Engineer: What surface of this bacterial arsenate reductase does the binder cover? Here is the target: MSPCTIYHNPQCSTSRNALALMRERGVEPQIIEYLKTPPDRATLQSLIAASGRPVSDFVRRKEALFDELNLGGESVTDAERLDALAAHPRLLERPIVVTERGTRLGRPVDAVLDILPPTAA

And here is the starting minibinder: GPPGPDDGLSPEERREERQAARRWRAMLRALPSMTEAQAYAELPRMNPESARAMRDVIARDFAARNQ

Analyst: It covers a helical patch around the target's L65, L69 and A87, bordered by charged residues such as E68, D83 and R90. The binder lays its first and third helices there, while its N-terminal loop reaches toward the target's R94. All structures and binding outcomes here are computed from a modelled interface, not measured.

Engineer: Would A21S in the binder be expected to raise or lower binding?

Analyst: Lower it, most likely. A21, in the first helix, rests against the target's L69. Serine puts a hydroxyl beside that leucine, plausibly a poor match, though the variant has no reliable placement to confirm it.

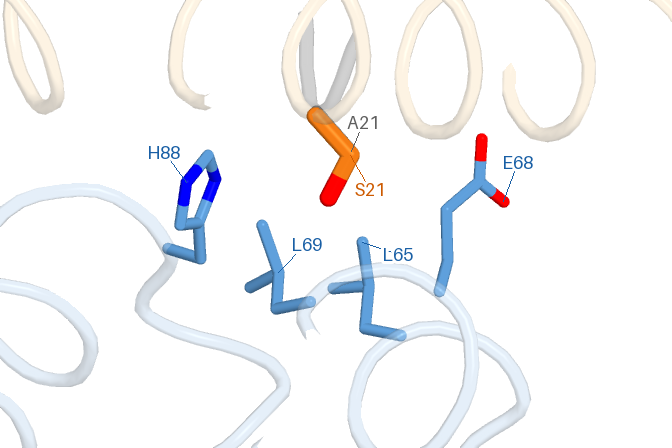
A21S laid onto the earlier pose near L65, E68, L69 and H88, with the old side chain gray, the new one orange and target residues blue. Throughout, dashed lines are the polar contacts of just the one model drawn; only those that persist from model to model count as bonds in the text.

Engineer: Is predicted binding diminished with R18Y/A53I?

Analyst: Yes, diminished. R18 lies against the target's E68, and A53, in the third helix, against its A86 and A87. Isoleucine may crowd that close fit, but the pose is uncertain and either replacement could be responsible.

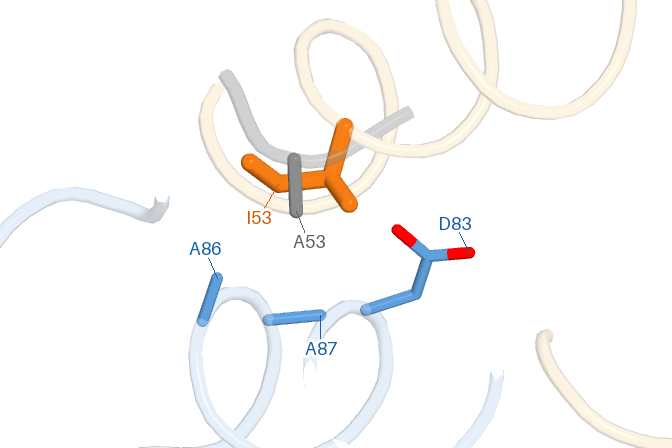
A53I with the target's D83, A86 and A87.

Engineer: Is R22H likely to be harmful?

Analyst: Yes, it is predicted to be harmful. R22 forms a salt bridge from the first helix to the target's E68. Histidine is shorter and mostly neutral, so it probably cannot sustain that pairing, although the modelled pose is too doubtful to tell.

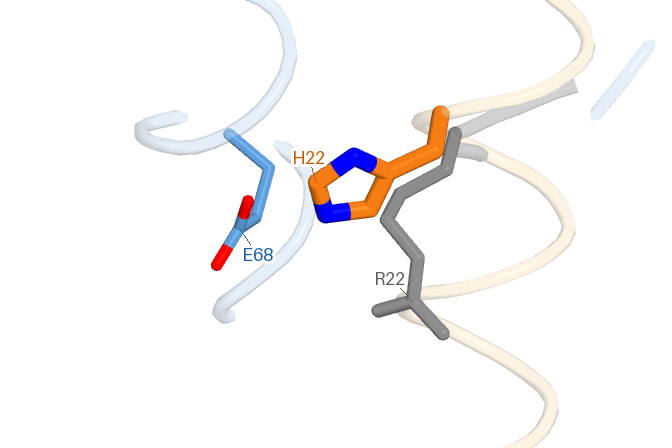
R22H with the target's E68.

Engineer: Is P5E expected to make the binder bind better?

Analyst: Yes, predicted binding goes up. In the N-terminal loop, proline only grazes the target's Q11, while glutamate also brushes C12, S13, R60 and R94. The binder's D7 gains a hydrogen bond to N9, and its W24 reaches L69. A freer backbone and an acid near arginines may both help. This becomes the incumbent, the design that new replacements build on and must beat.

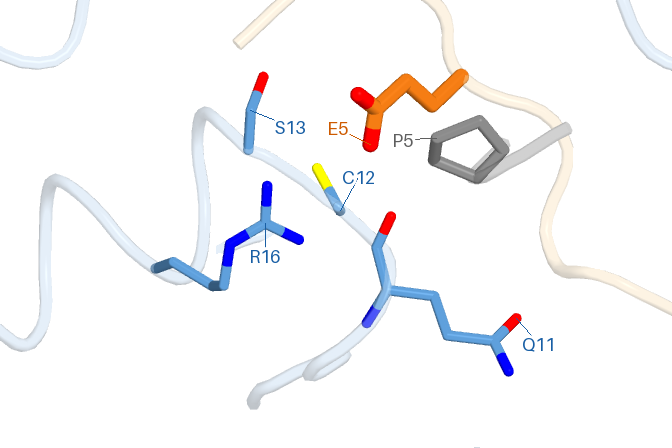
P5E with the target's Q11, C12, S13 and R16.

Engineer: Does R18V/R25F favour modelled binding or disfavour it?

Analyst: The prediction disfavours it. R25, in the first helix, hydrogen-bonds to the target's E68 backbone and leans on L69. Phenylalanine cannot make that bond, and instead meets L69, L71, V76 and E80. V18 touches L65 and E68, where arginine only skims E68. The binder shifts, losing its D7 bond to N9 and its L9 contact with R90, so the added hydrophobic contact apparently fails to compensate.

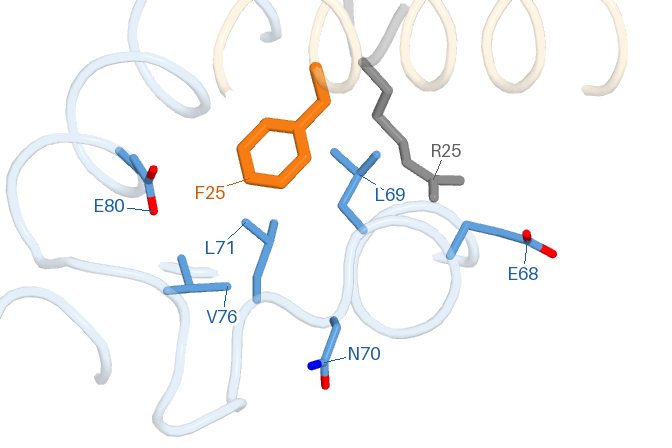
R25F with the target's E68, L69, L71, V76 and E80.

Engineer: Would A26E be expected to raise or lower binding?

Analyst: Neither; it would likely leave predicted binding unchanged. Neither residue at this first-helix position keeps contact with the target. The binder's D7 loses its bond to N9 at no evident cost, and the incumbent stays.

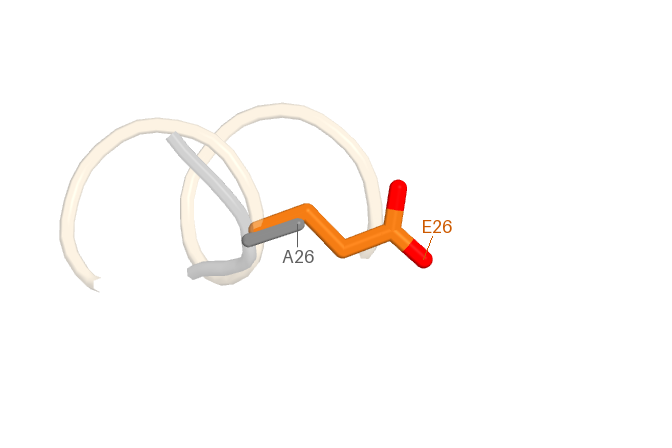
A26E, with no target residue close enough to draw.

Engineer: Is computed binding diminished with A21I?

Analyst: Yes, greatly, in the prediction. The incumbent's A21 nestles against the target's E68 and L69, and the isoleucine variant finds no dependable pose. With serine also worse, I infer that this site wants something both small and nonpolar.

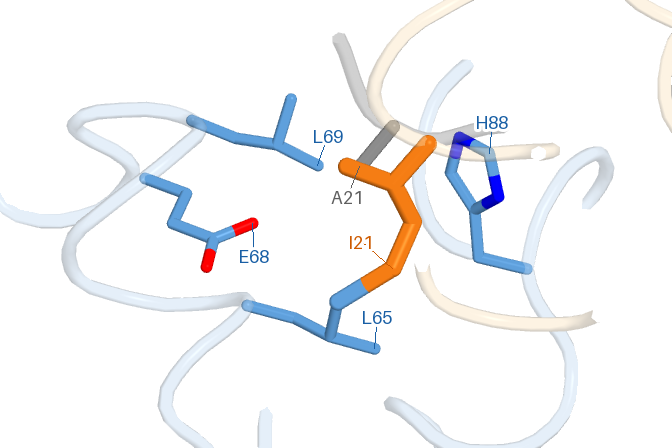
A21I with the target's L65, E68, L69 and H88.

Engineer: Is L9W/V57L likely to hurt?

Analyst: Yes, it is expected to hurt. The binder's loop residue L9 rests on the target's R90, and its third-helix V57 on D83. The variant docks differently, with W9 at Q11 and C12, and L57 at L113. The larger side chains may not fit the original arrangement, but their effects cannot be separated.

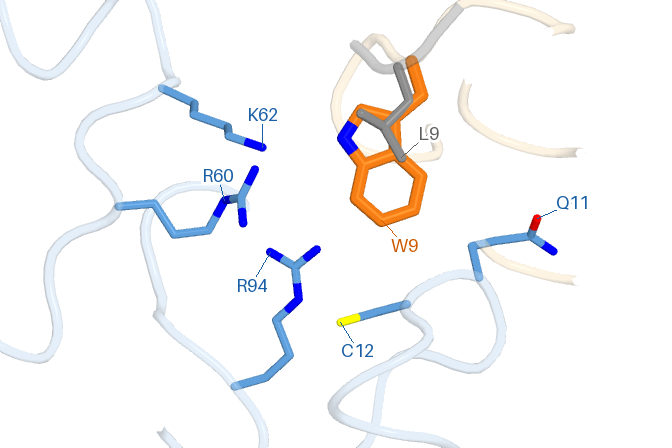
L9W, with the old binder laid onto the new pose, near the target's Q11, C12, R60, K62 and R94.

Engineer: Does G4D/Q19L improve predicted binding?

Analyst: Yes, computed binding rises, and both replacements enter the incumbent. G4 has no lasting contact, whereas aspartate accepts a hydrogen bond from the target's S13. Position 19, in the first helix, stays clear of the target as either residue. The new loop bond is a plausible cause, though D4 is not tested alone.

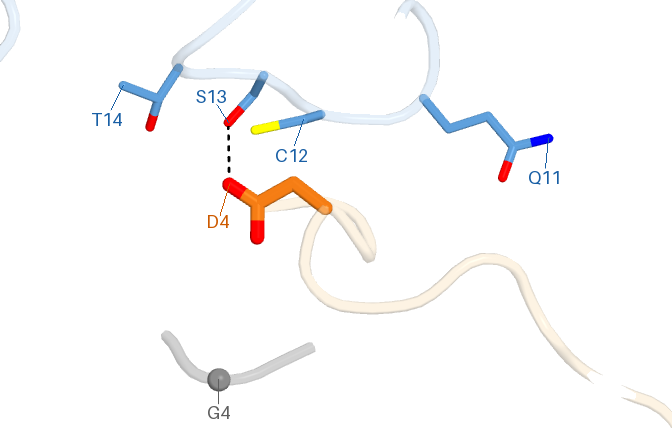
G4D, with the old binder laid onto the new pose, near the target's Q11, C12, S13 and T14.

Engineer: Is E49V expected to favour binding or disfavour it?

Analyst: It favours it in the model, and is carried forward. E49, in the third helix, sits against the target's P38 and P89, which offer its charge no partner. Valine keeps both contacts and adds A87. A nonpolar side chain seems to suit this patch, even though the binder's E5 loses a backbone hydrogen bond to R94.

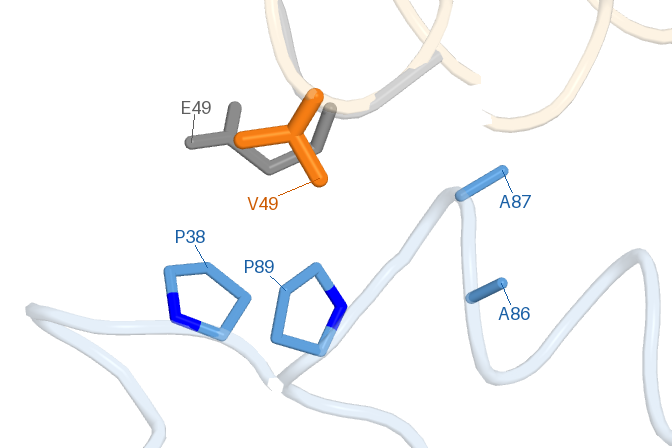
E49V with the target's P38, A86, A87 and P89.

Engineer: Would G1D/R25H/R52H be expected to raise or lower binding?

Analyst: Lower it sharply, most likely. R52, in the third helix, hydrogen-bonds to the target's P38 and P39 backbone and lies along D40, and histidine loses all of that. H25 retains arginine's contacts with E68 and L69, while D1 brushes K62, which glycine does not. The binder's A21 also leaves L69. I suspect the lost reach at 52 most, but it is not isolated.

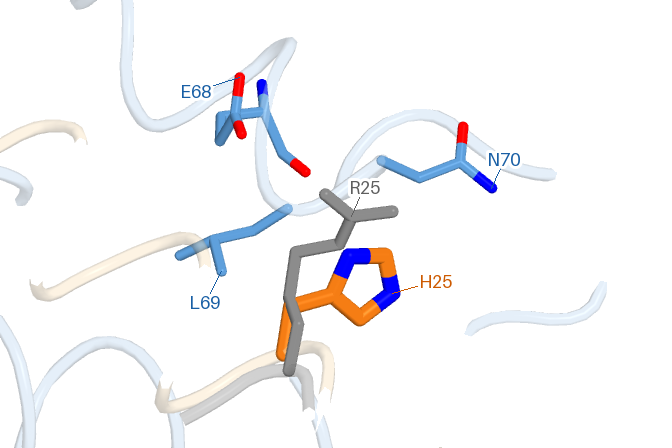
R25H with the target's E68, L69 and N70.

Engineer: Is modelled binding diminished with P3G?

Analyst: No, it is predicted to be undiminished, though no better, so the incumbent stands. This loop proline only skims the target's K62, and glycine makes no steady contact. The binder's E5 gains a salt bridge to R107 while its E17 loses close contact with R90, changes that may offset each other.

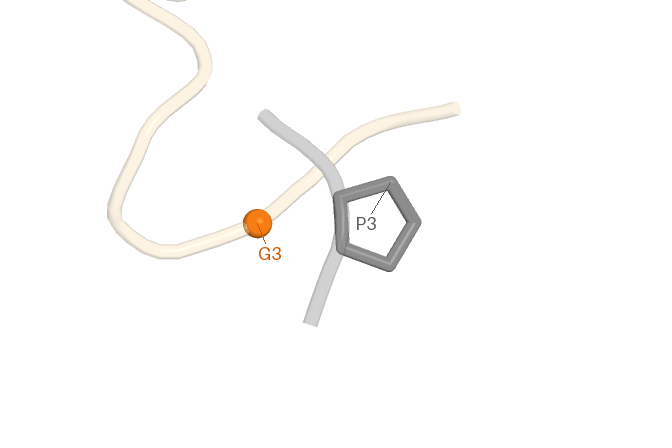
P3G, with the old binder laid onto the new pose and no target residue close enough to draw.

Engineer: Is T35S likely to be harmful?

Analyst: No, it is predicted to be neutral, and it is not kept. Both residues sit in a binder loop away from the interface. The binder's D7 picks up a contact with the target's L35, to no apparent benefit.

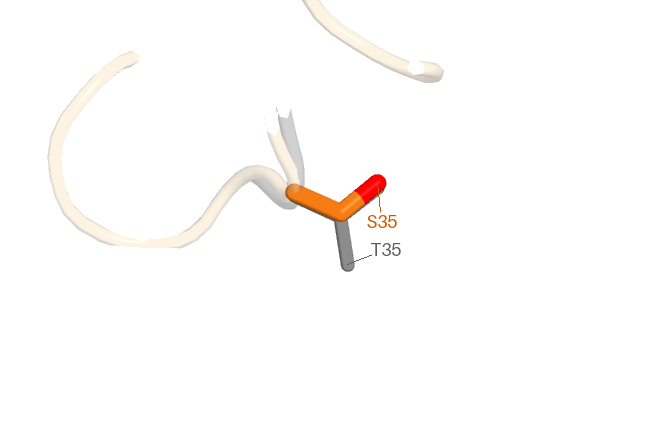
T35S, with no target residue close enough to draw.

Engineer: Is R22Y/R25A expected to make it bind better?

Analyst: No, it is predicted to bind worse. Tyrosine gives up R22's salt bridge to the target's E68. Alanine touches E68 but lacks R25's backbone hydrogen bond and L69 contact, and the binder's A21 slips from L69 to L65. Together they seem to loosen the first helix's grip.

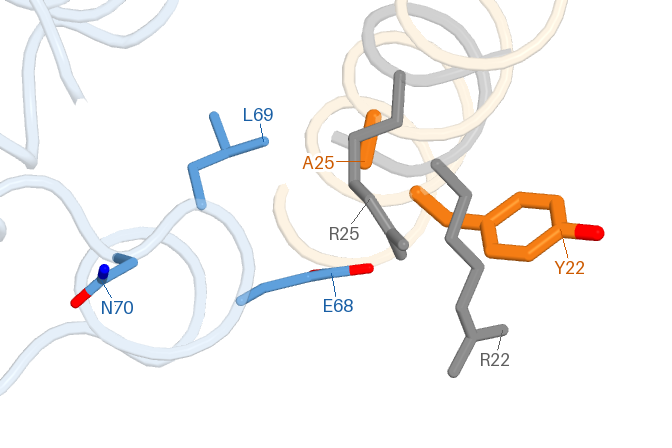
R22Y and R25A with the target's E68, L69 and N70.

Engineer: Does P3E/D6K/G8E favour computed binding or disfavour it?

Analyst: The prediction favours it, so all three join the incumbent. D6 starts out paired with the target's R94 but has no steady partner by this round, while lysine lightly meets R60, K62, E63 and A64. E3 gives up proline's glancing touch on K62, and position 8 stays out of contact. The binder's R14 no longer sits near the like-charged R90, which may help, yet E17 loses close contact with R90 and R22 loses its bridge to E68. The contacts do not clearly explain the gain.

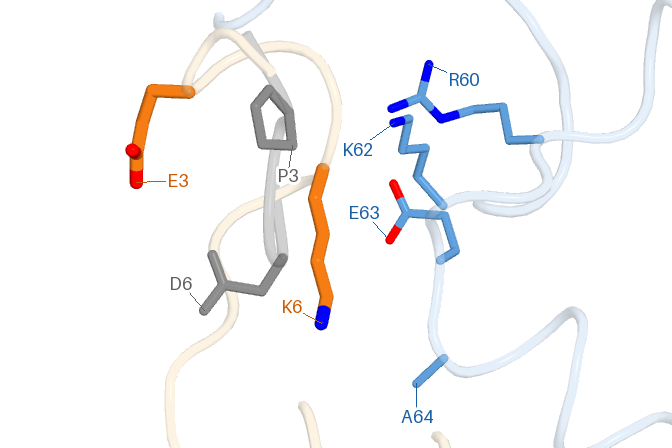
D6K and P3E, with the old binder laid onto the new pose, near the target's R60, K62, E63 and A64.

Engineer: Would R18A be predicted to raise or lower binding?

Analyst: Neither, most likely, and the incumbent remains. Arginine and alanine both just graze the target's E68, suggesting that the long side chain adds little here.

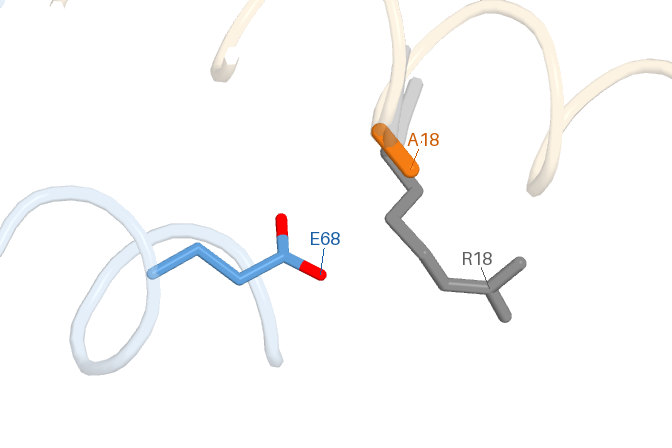
R18A with the target's E68.

Engineer: Is predicted binding diminished with D56E?

Analyst: No, modelled binding is about the same, so D56 stays. In the third helix, aspartate only brushes the target's R41. The longer glutamate settles against it, but without a salt bridge or a noticeable gain.

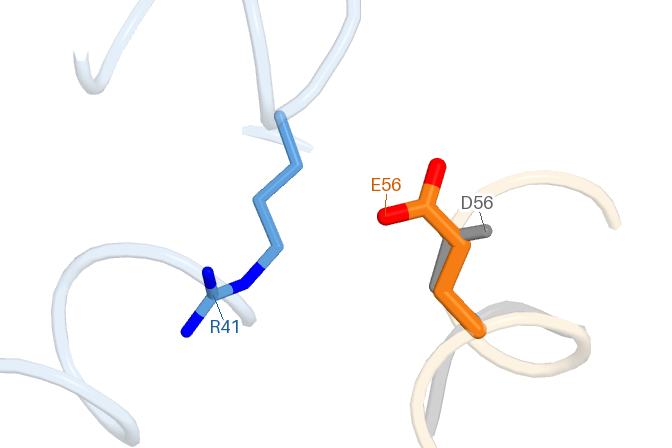
D56E with the target's R41.

Engineer: Which design is best overall?

Analyst: The one carrying P3E/G4D/P5E/D6K/G8E/Q19L/E49V. It has a confidently modelled interface and is predicted to bind far better than the start: GPEDEKDELSPEERREERLAARRWRAMLRALPSMTEAQAYAELPRMNPVSARAMRDVIARDFAARNQ

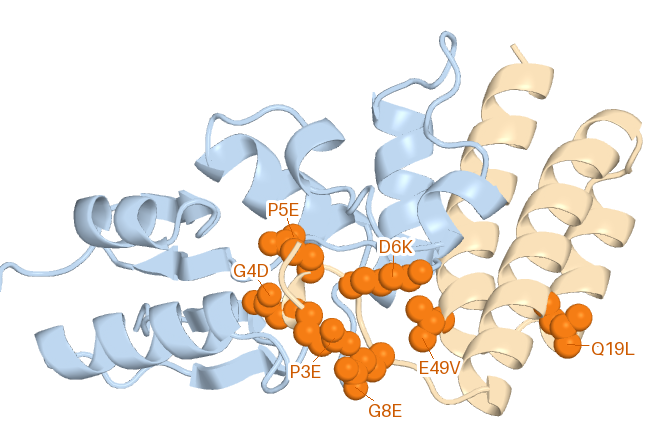
The final complex, with the target pale blue, the binder pale orange and the side chains that differ from the start as orange spheres.

Engineer: So what does this target want from a binder?

Analyst: The predictions favour an acidic N-terminal loop. The binder's D4 hydrogen-bonds to the target's S13 and the T14 backbone, E5 bonds through its backbone to R60, and D7 pairs with R90 and R94. The binder's L9 and E17 also engage R90.

In the first helix, they favour a small, nonpolar A21 against the target's L69, the broad W24 ring across L69, D83, A87 and H88, and a hydrogen-bond donor such as R25 for the E68 backbone. In the third, they favour nonpolar V49 against the target's prolines, S50 bonding to the A87 backbone, and the long R52 reaching the P38 and P39 backbone. Compact A53 and V57 complete the fit, with the binder's R60 pairing with D83.

The predictions argue against bulk or polarity at binder position 21. They also suggest caution in enlarging 9, 53 or 57, or replacing R25 or R52, though that evidence comes from combined replacements. Histidine at 22 is also disfavoured, even though the final design does without that salt bridge. The replacements at 26, 35 and 56, and alanine at 18, make little predicted difference.